# Substitutions in a nanobody designed against UPF0235 protein COA43_15245

The target is UPF0235 protein COA43_15245 from Robiginitomaculum sp. The site combines an N-terminal loop and strand with a C-terminal helix bearing both hydrophobic and charged side chains.

Target sequence: MPISISPSVPSVPWRAVSDGVVLHLSVTPKSSKDSVGESVEGPSGCILKVKTRAIPDKGAANQAVVKLLAKWLGVPKTSIKIVSGSRSKLKTVQIAGNFEEIIKTLEMQVIAKETR

Starting nanobody (VHH) sequence: QVQLQESGGGLVQPGGSLRLSCAASGSISYIYAMGWYRQAPGKQREQVATIVGSYRTKYADSVKGRFTISRDNAKNTVYLQMNSLKPEDTAVYYCNAQSYSSSGIEGQSWGQGTQVTVSS

Computed backbone of the complex, before any changes:
């Protein structure tokens, strides 16, 4: 009997690449605080919600996102680049470094909160 | 390449318990998800339980409240605690792992399976 199976695992808003991690965000500018929220399923896949106080000017919002993520993950700001969506609320960032360490931090900060 | 070894299967009476283990070895960079699947004779393999990291879990409706998946990331091992076993739980149980290689390429591995039989 042929065995055909497609594993169904919960999606996450990140994936490993050879020199780091790619992370998909939905950024809400002009918020009352800078914060990293929950992961949610969006139309193009799983995204991580992020709020910034920055005005919706692409430079200010992008700098705020990089600063927030660097602090939140404990990595240098220079390791984080916006690689897609610099003029959009839907952004993709790349975080350079050891992807195993970065993903462990993401799991603890994002997924651990979901087990309540 | 990731290799998976299941253990803990066997014969148990209805209402009994078993704990399955699956240990990963080989060329492992990072296992980001593991899970348990089962196949009864003449049926398609179905998802039983999956875990991403050590926290995000998903269960088949037929096992919710009776089965618990957990993971020891330090040992690259996943467990399935099966309580209140029923005859319909009889199947070969397979471990699955989803991983990244050192170059960030996704891979998937299956174990050979362990038989669980629930019968008086």

All structures and binding effects described here are computed predictions, not laboratory measurements. Numbering is sequential along each chain and follows no antibody scheme. Every substitution is in the binder, and each variant is compared with its parent, the best design up to that point.

In the starting model, the binder's CDR1 loop lies against the helix, while CDR2 and CDR3 each reach both the helix and the N-terminal segment. Framework residues cover target I5, P7 and S8.

## The CDR loops along the target strand and helix

Carrying G104W, the binder is predicted to attach to the target less firmly. In the parent, G104 of CDR3 just grazes target A16, V17, S18 and F99. The variant has no reliable bound model, but a plausible inference is that the indole ring is too large for this space.

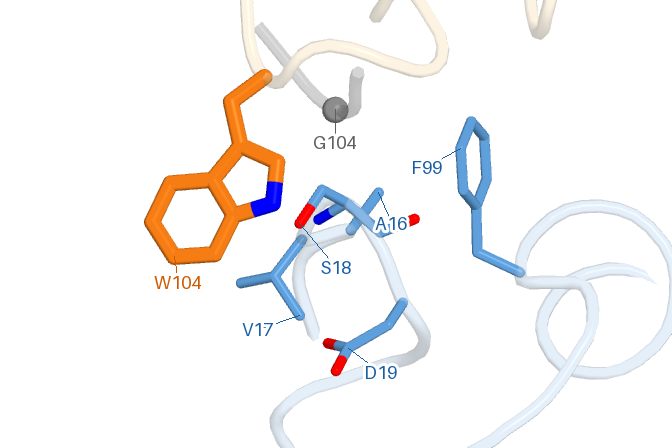
G104W overlaid on the parent's pose near target A16, V17, S18 and F99, with the old residue gray, the new one orange and target residues blue. Only one of the repeated predictions is pictured each time, with dashes for its possible hydrogen bonds; some don't hold up in repeat predictions, and the text doesn't count them.

For G53T, the computed call is worse. Binder G53, in CDR2, makes only glancing contact with target E107. Threonine adds a branched side chain that may crowd the helix or restrict the loop's backbone, although the variant's placement is too uncertain to show either.

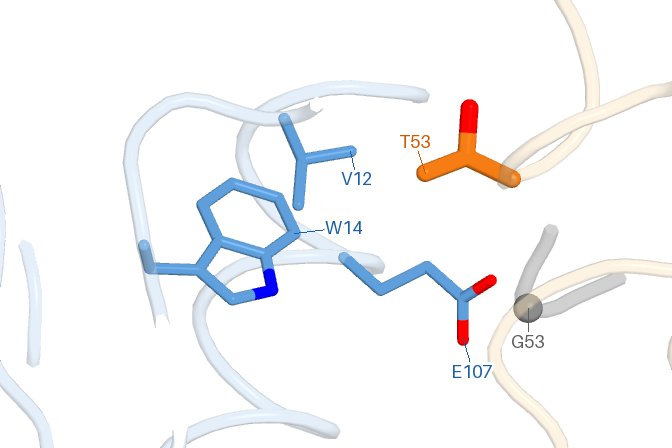
G53T with target V12, W14 and E107.

Taken on its own, Y32I appears to disfavor binding in the model. Binder Y32, in CDR1, only brushes target E107, and the variant cannot be positioned with confidence, so contacts do not explain the loss. The aromatic ring may help to shape its own loop.

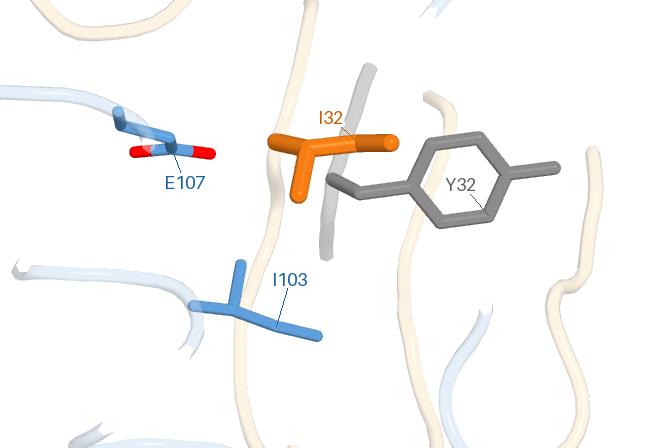
Y32I with target I103 and E107.

The modelled interaction of the Y100F/G104Y variant loses strength against the parent. Binder Y100 rests against target R15, A16, F99 and I103, spanning strand and helix, and hydrogen-bonds to the A16 backbone. The pair removes its hydroxyl and adds a bulky ring at binder position 104. No dependable pose results, and either change could be responsible.

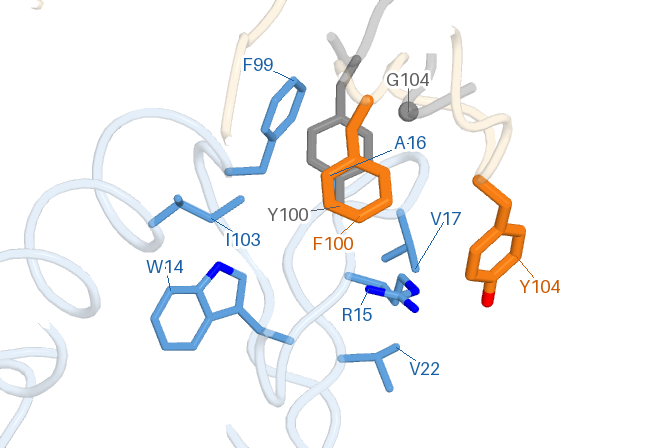
Y100F/G104Y with target residues including R15, A16, V17, F99 and I103.

Carrying S29V/R56V, the binder is expected to attach less firmly. In the parent, S29 hydrogen-bonds to target E100. Binder R56 lies against target P10 and I111, hydrogen-bonds to S39 and the S11 backbone, and forms a salt bridge with E114. Valine side chains can supply none of these polar interactions, which probably matters, but the variant's pose is unresolved and the two effects cannot be separated.

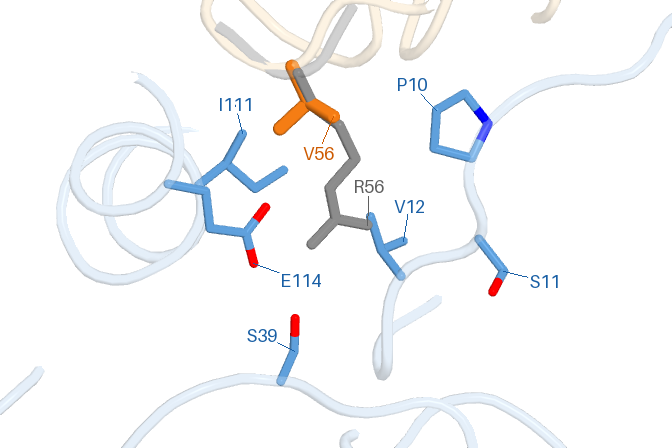
R56V overlaid on the parent's pose near target P10, S11, S39, I111 and E114.

For Y100F alone, the predicted call is worse. Phenylalanine keeps the ring but lacks the hydroxyl that bonds to the backbone of target A16. Although the variant yields no trustworthy pose, so small a change suggests that this hydrogen bond helps to anchor CDR3. The starting design remains the parent.

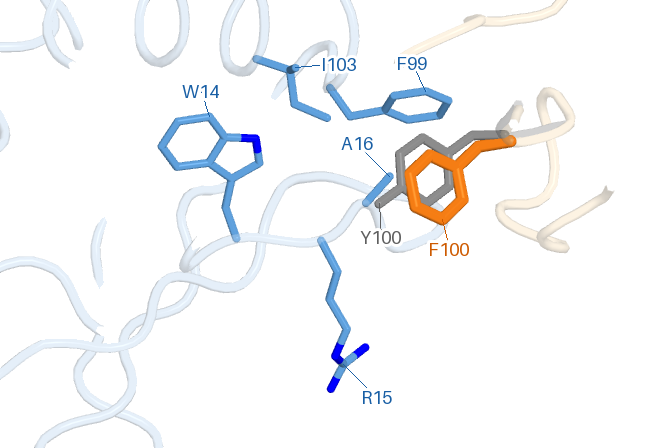
Y100F overlaid on the parent's pose near target R15, A16, F99 and I103.

## CDR2 and CDR3 at the edges of the interface

Taken as a pair, S54G/K58L appears to favor predicted binding strongly. Binder position 54 has no stable target contact as either serine or glycine. Binder K58 grazes target S8 and P10, whereas L58 grazes only S8; elsewhere, binder Y30 gains packing against target E107. These small differences hardly explain so large a gain, which may instead reflect a change in the preferred shape of CDR2. Both substitutions are carried forward, with neither credited individually.

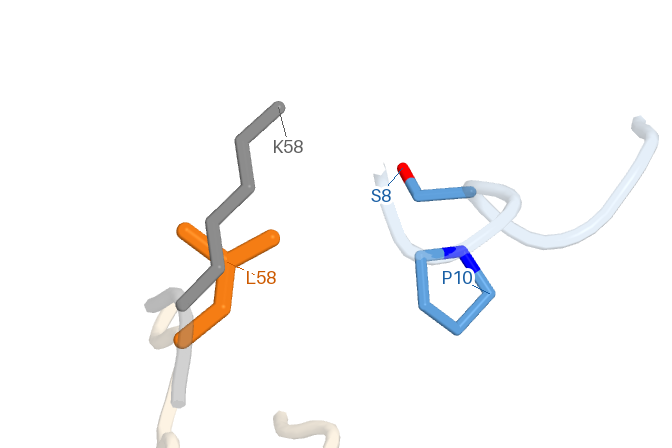
K58L with target S8 and P10.

The computed interaction of the G53S variant loses much strength against this new parent. Binder G53 still only skims target E107, and the serine variant has no well-defined placement. Together with the threonine result, this suggests that the position depends on glycine's small size or backbone freedom.

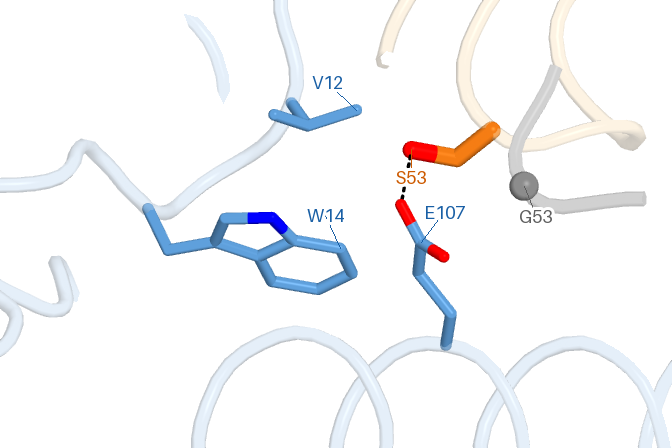
G53S with target V12, W14 and E107.

Carrying T57I/G104A, the binder is predicted to attach more firmly. Binder position 57 makes no lasting target contact before or after. A104, however, packs against target A16, V17 and F99, which glycine only approaches, and binder R56 gains contact with target T115. A methyl group filling a shallow hydrophobic recess would fit both this gain and the losses with large rings, though T57I may also contribute. Both substitutions pass into the parent.

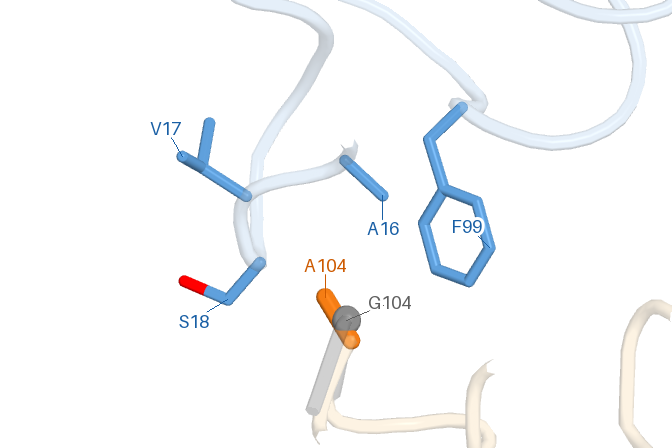
G104A with target A16, V17, S18 and F99.

## The face of the C-terminal helix

For Y55R/S102M, the modelled call is far worse. Binder Y55 lies across target E107, I111 and A112, while binder S102 has only marginal contact with target F99. The variant gives no reliable pose. A flexible, charged arginine probably covers the helix less well than a flat ring, but the methionine's share is unknown.

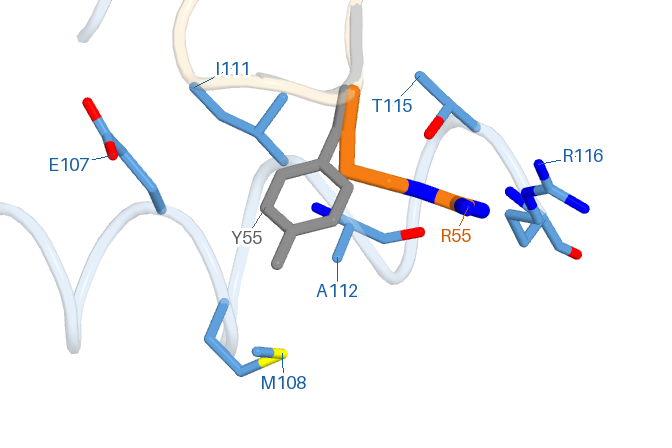
Y55R overlaid on the parent's pose near target E107, M108, I111, A112 and T115.

Taken together, Y32I/Y55F appears to disfavor binding strongly in the model. The pair removes the binder ring that brushes target E107 at position 32, and the hydroxyl of the helix-packing Y55. The new contacts cannot be assigned. Because Y32I is unfavorable alone in the starting design, this result does not establish that the Y55 hydroxyl is needed.

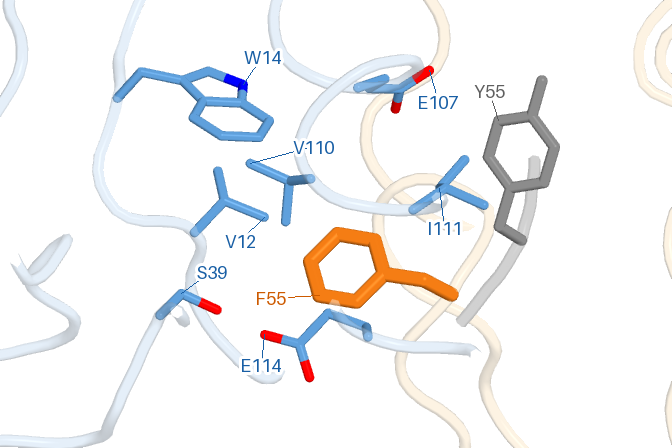
Y55F with target residues including W14, E107, I111 and E114.

The predicted interaction of the R56G/S102G variant is far weaker than the parent's. In the parent, R56 contacts target P10, I111 and T115 and pairs with E114. Glycine removes both the charge and the long aliphatic stem, and the variant settles into no clear pose. Losing arginine is the likelier cause, although S102G could also loosen CDR3.

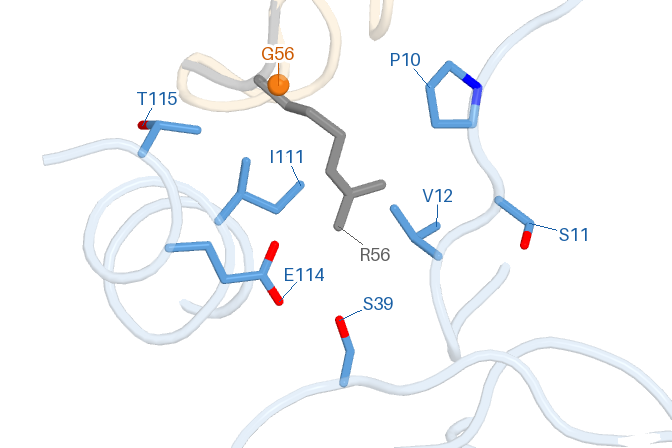
R56G overlaid on the parent's pose near target P10, I111, E114 and T115.

Carrying S102K, the binder is expected to attach more firmly. Lysine, like serine, only grazes target F99, and binder R56 loses its packing against target T115, so the contacts do not account for the gain. A longer-range attraction to acidic target residues is one possibility. S102K is carried forward.

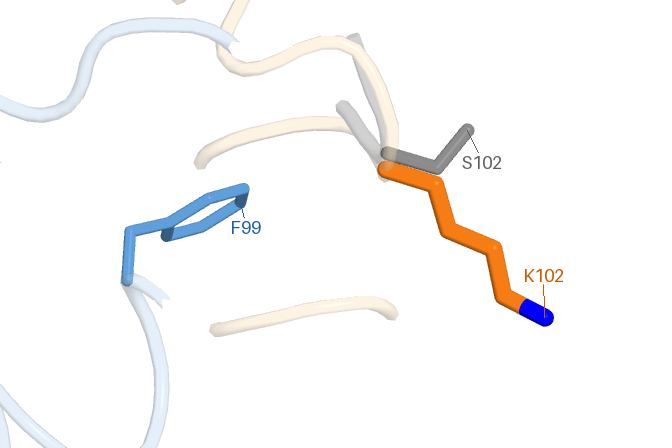
S102K with target F99.

For G53S, now made in the updated parent, the computed call is worse. Where glycine lightly touches target E107 and I111, serine packs against both and hydrogen-bonds to E107; binder R56 also gains packing against target I111. Added contacts therefore need not improve a design. They may come at a cost in loop strain or in stripping water from polar groups, consistent with the preference for glycine in every variant at this position.

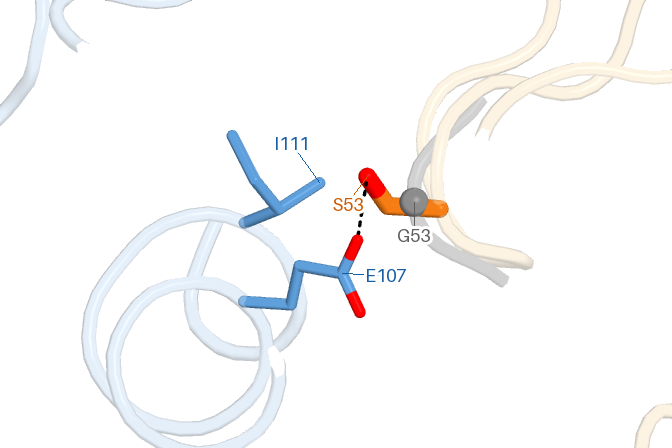
G53S with target E107 and I111.

## The helix ends and the N-terminal segment

Taken as a pair, Y55V/Q108E appears to disfavor predicted binding strongly. In the parent, Y55 covers target E107, M108, I111 and A112, and binder Q108 rests on target P7. Valine is probably too short to span the same helical surface, while glutamate would place a charge beside a nonpolar proline. Without a dependable pose or separate variants, neither explanation can be singled out.

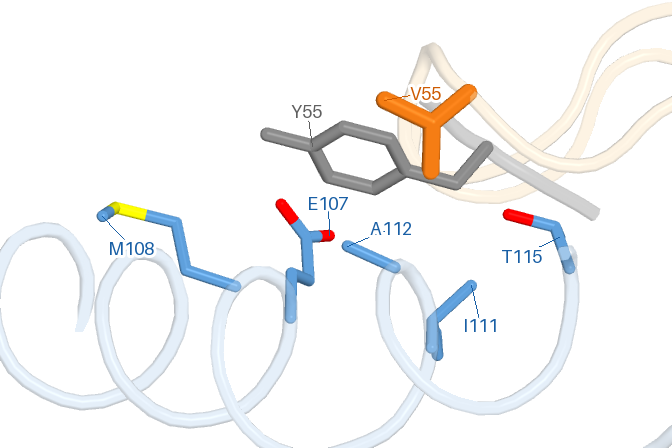
Y55V with target E107, M108, I111, A112 and T115.

The modelled interaction of the S29K/L58N variant roughly keeps the strength of the parent. Binder K29 replaces serine's hydrogen bond to target E100 with a salt bridge and also leans on target F99. Binder position 58 has no consistent target contact as leucine or asparagine. Both positions may be tolerant, or their effects may cancel. The parent is retained.

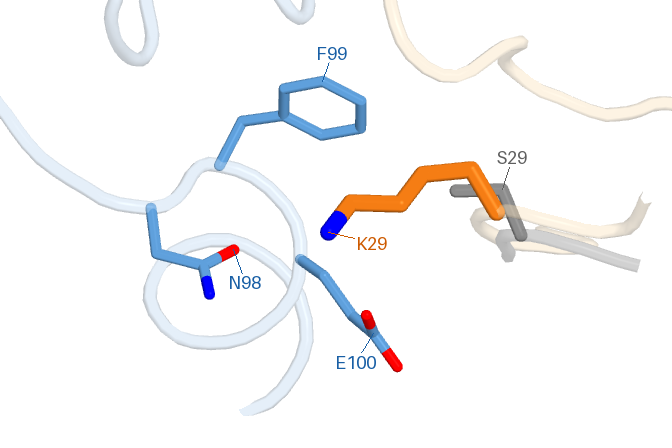
S29K with target N98, F99 and E100.

Carrying R56L/A104S, the binder is predicted to attach far less firmly. Leucine cannot reproduce arginine's hydrogen bond to the target S11 backbone or its salt bridge with target E114. Serine introduces a hydroxyl where alanine meets the nonpolar target residues A16, V17 and F99. Either mismatch could explain the loss, and the variant's bound geometry is uncertain.

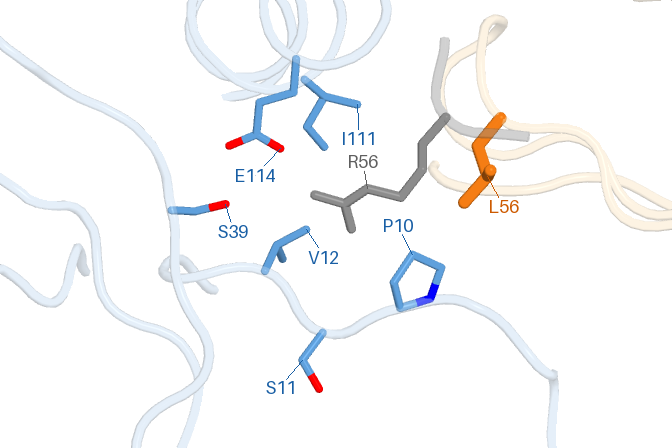
R56L with target P10, S11, S39, I111 and E114.

## The complete interface

The best design overall carries S54G/T57I/K58L/S102K/G104A. Its predicted binding is far better than that of the starting nanobody, and its interface is modelled with moderate confidence.

Final sequence: QVQLQESGGGLVQPGGSLRLSCAASGSISYIYAMGWYRQAPGKQREQVATIVGGYRILYADSVKGRFTISRDNAKNTVYLQMNSLKPEDTAVYYCNAQSYSKSAIEGQSWGQGTQVTVSS

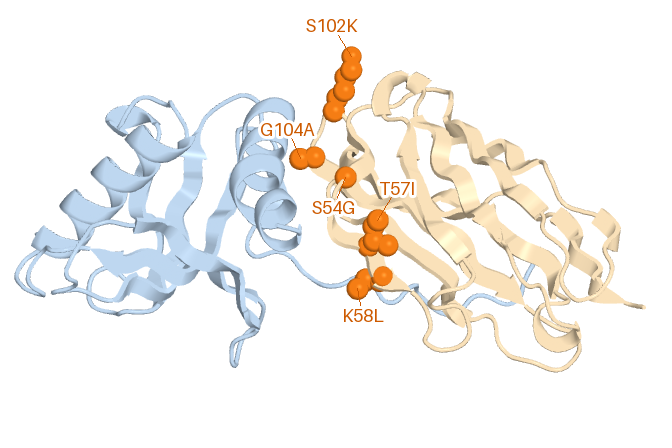
The final complex, with the target pale blue, the binder pale orange and the side chains that differ from the start as orange spheres.

The predictions favor a binder that holds the helix and the N-terminal segment together. Binder position 100 is best served by tyrosine, with its ring against target F99 and I103 and its hydroxyl on the target A16 backbone. Paired substitutions also support keeping tyrosine at position 55, across the helix, and arginine at 56, between target S11 and E114. In CDR1, a hydrogen-bond donor at position 29 suits target E100. Binder Y30 on the helix, Y37 and W110 on target P7, and Q44 on target I5 also form part of the modelled interface, though none is varied.

Around these anchors, the predictions favor glycine at binder position 53, tyrosine at 32, lysine at 102 and a small nonpolar side chain at 104. The evidence for alanine there is shared with T57I, just as S54G and K58L are supported only together. The changes to avoid are added side chains at 53, large rings at 104, isoleucine at 32, loss of the hydroxyl at 100 and, less certainly, loss of the ring at 55 or the positive charge at 56.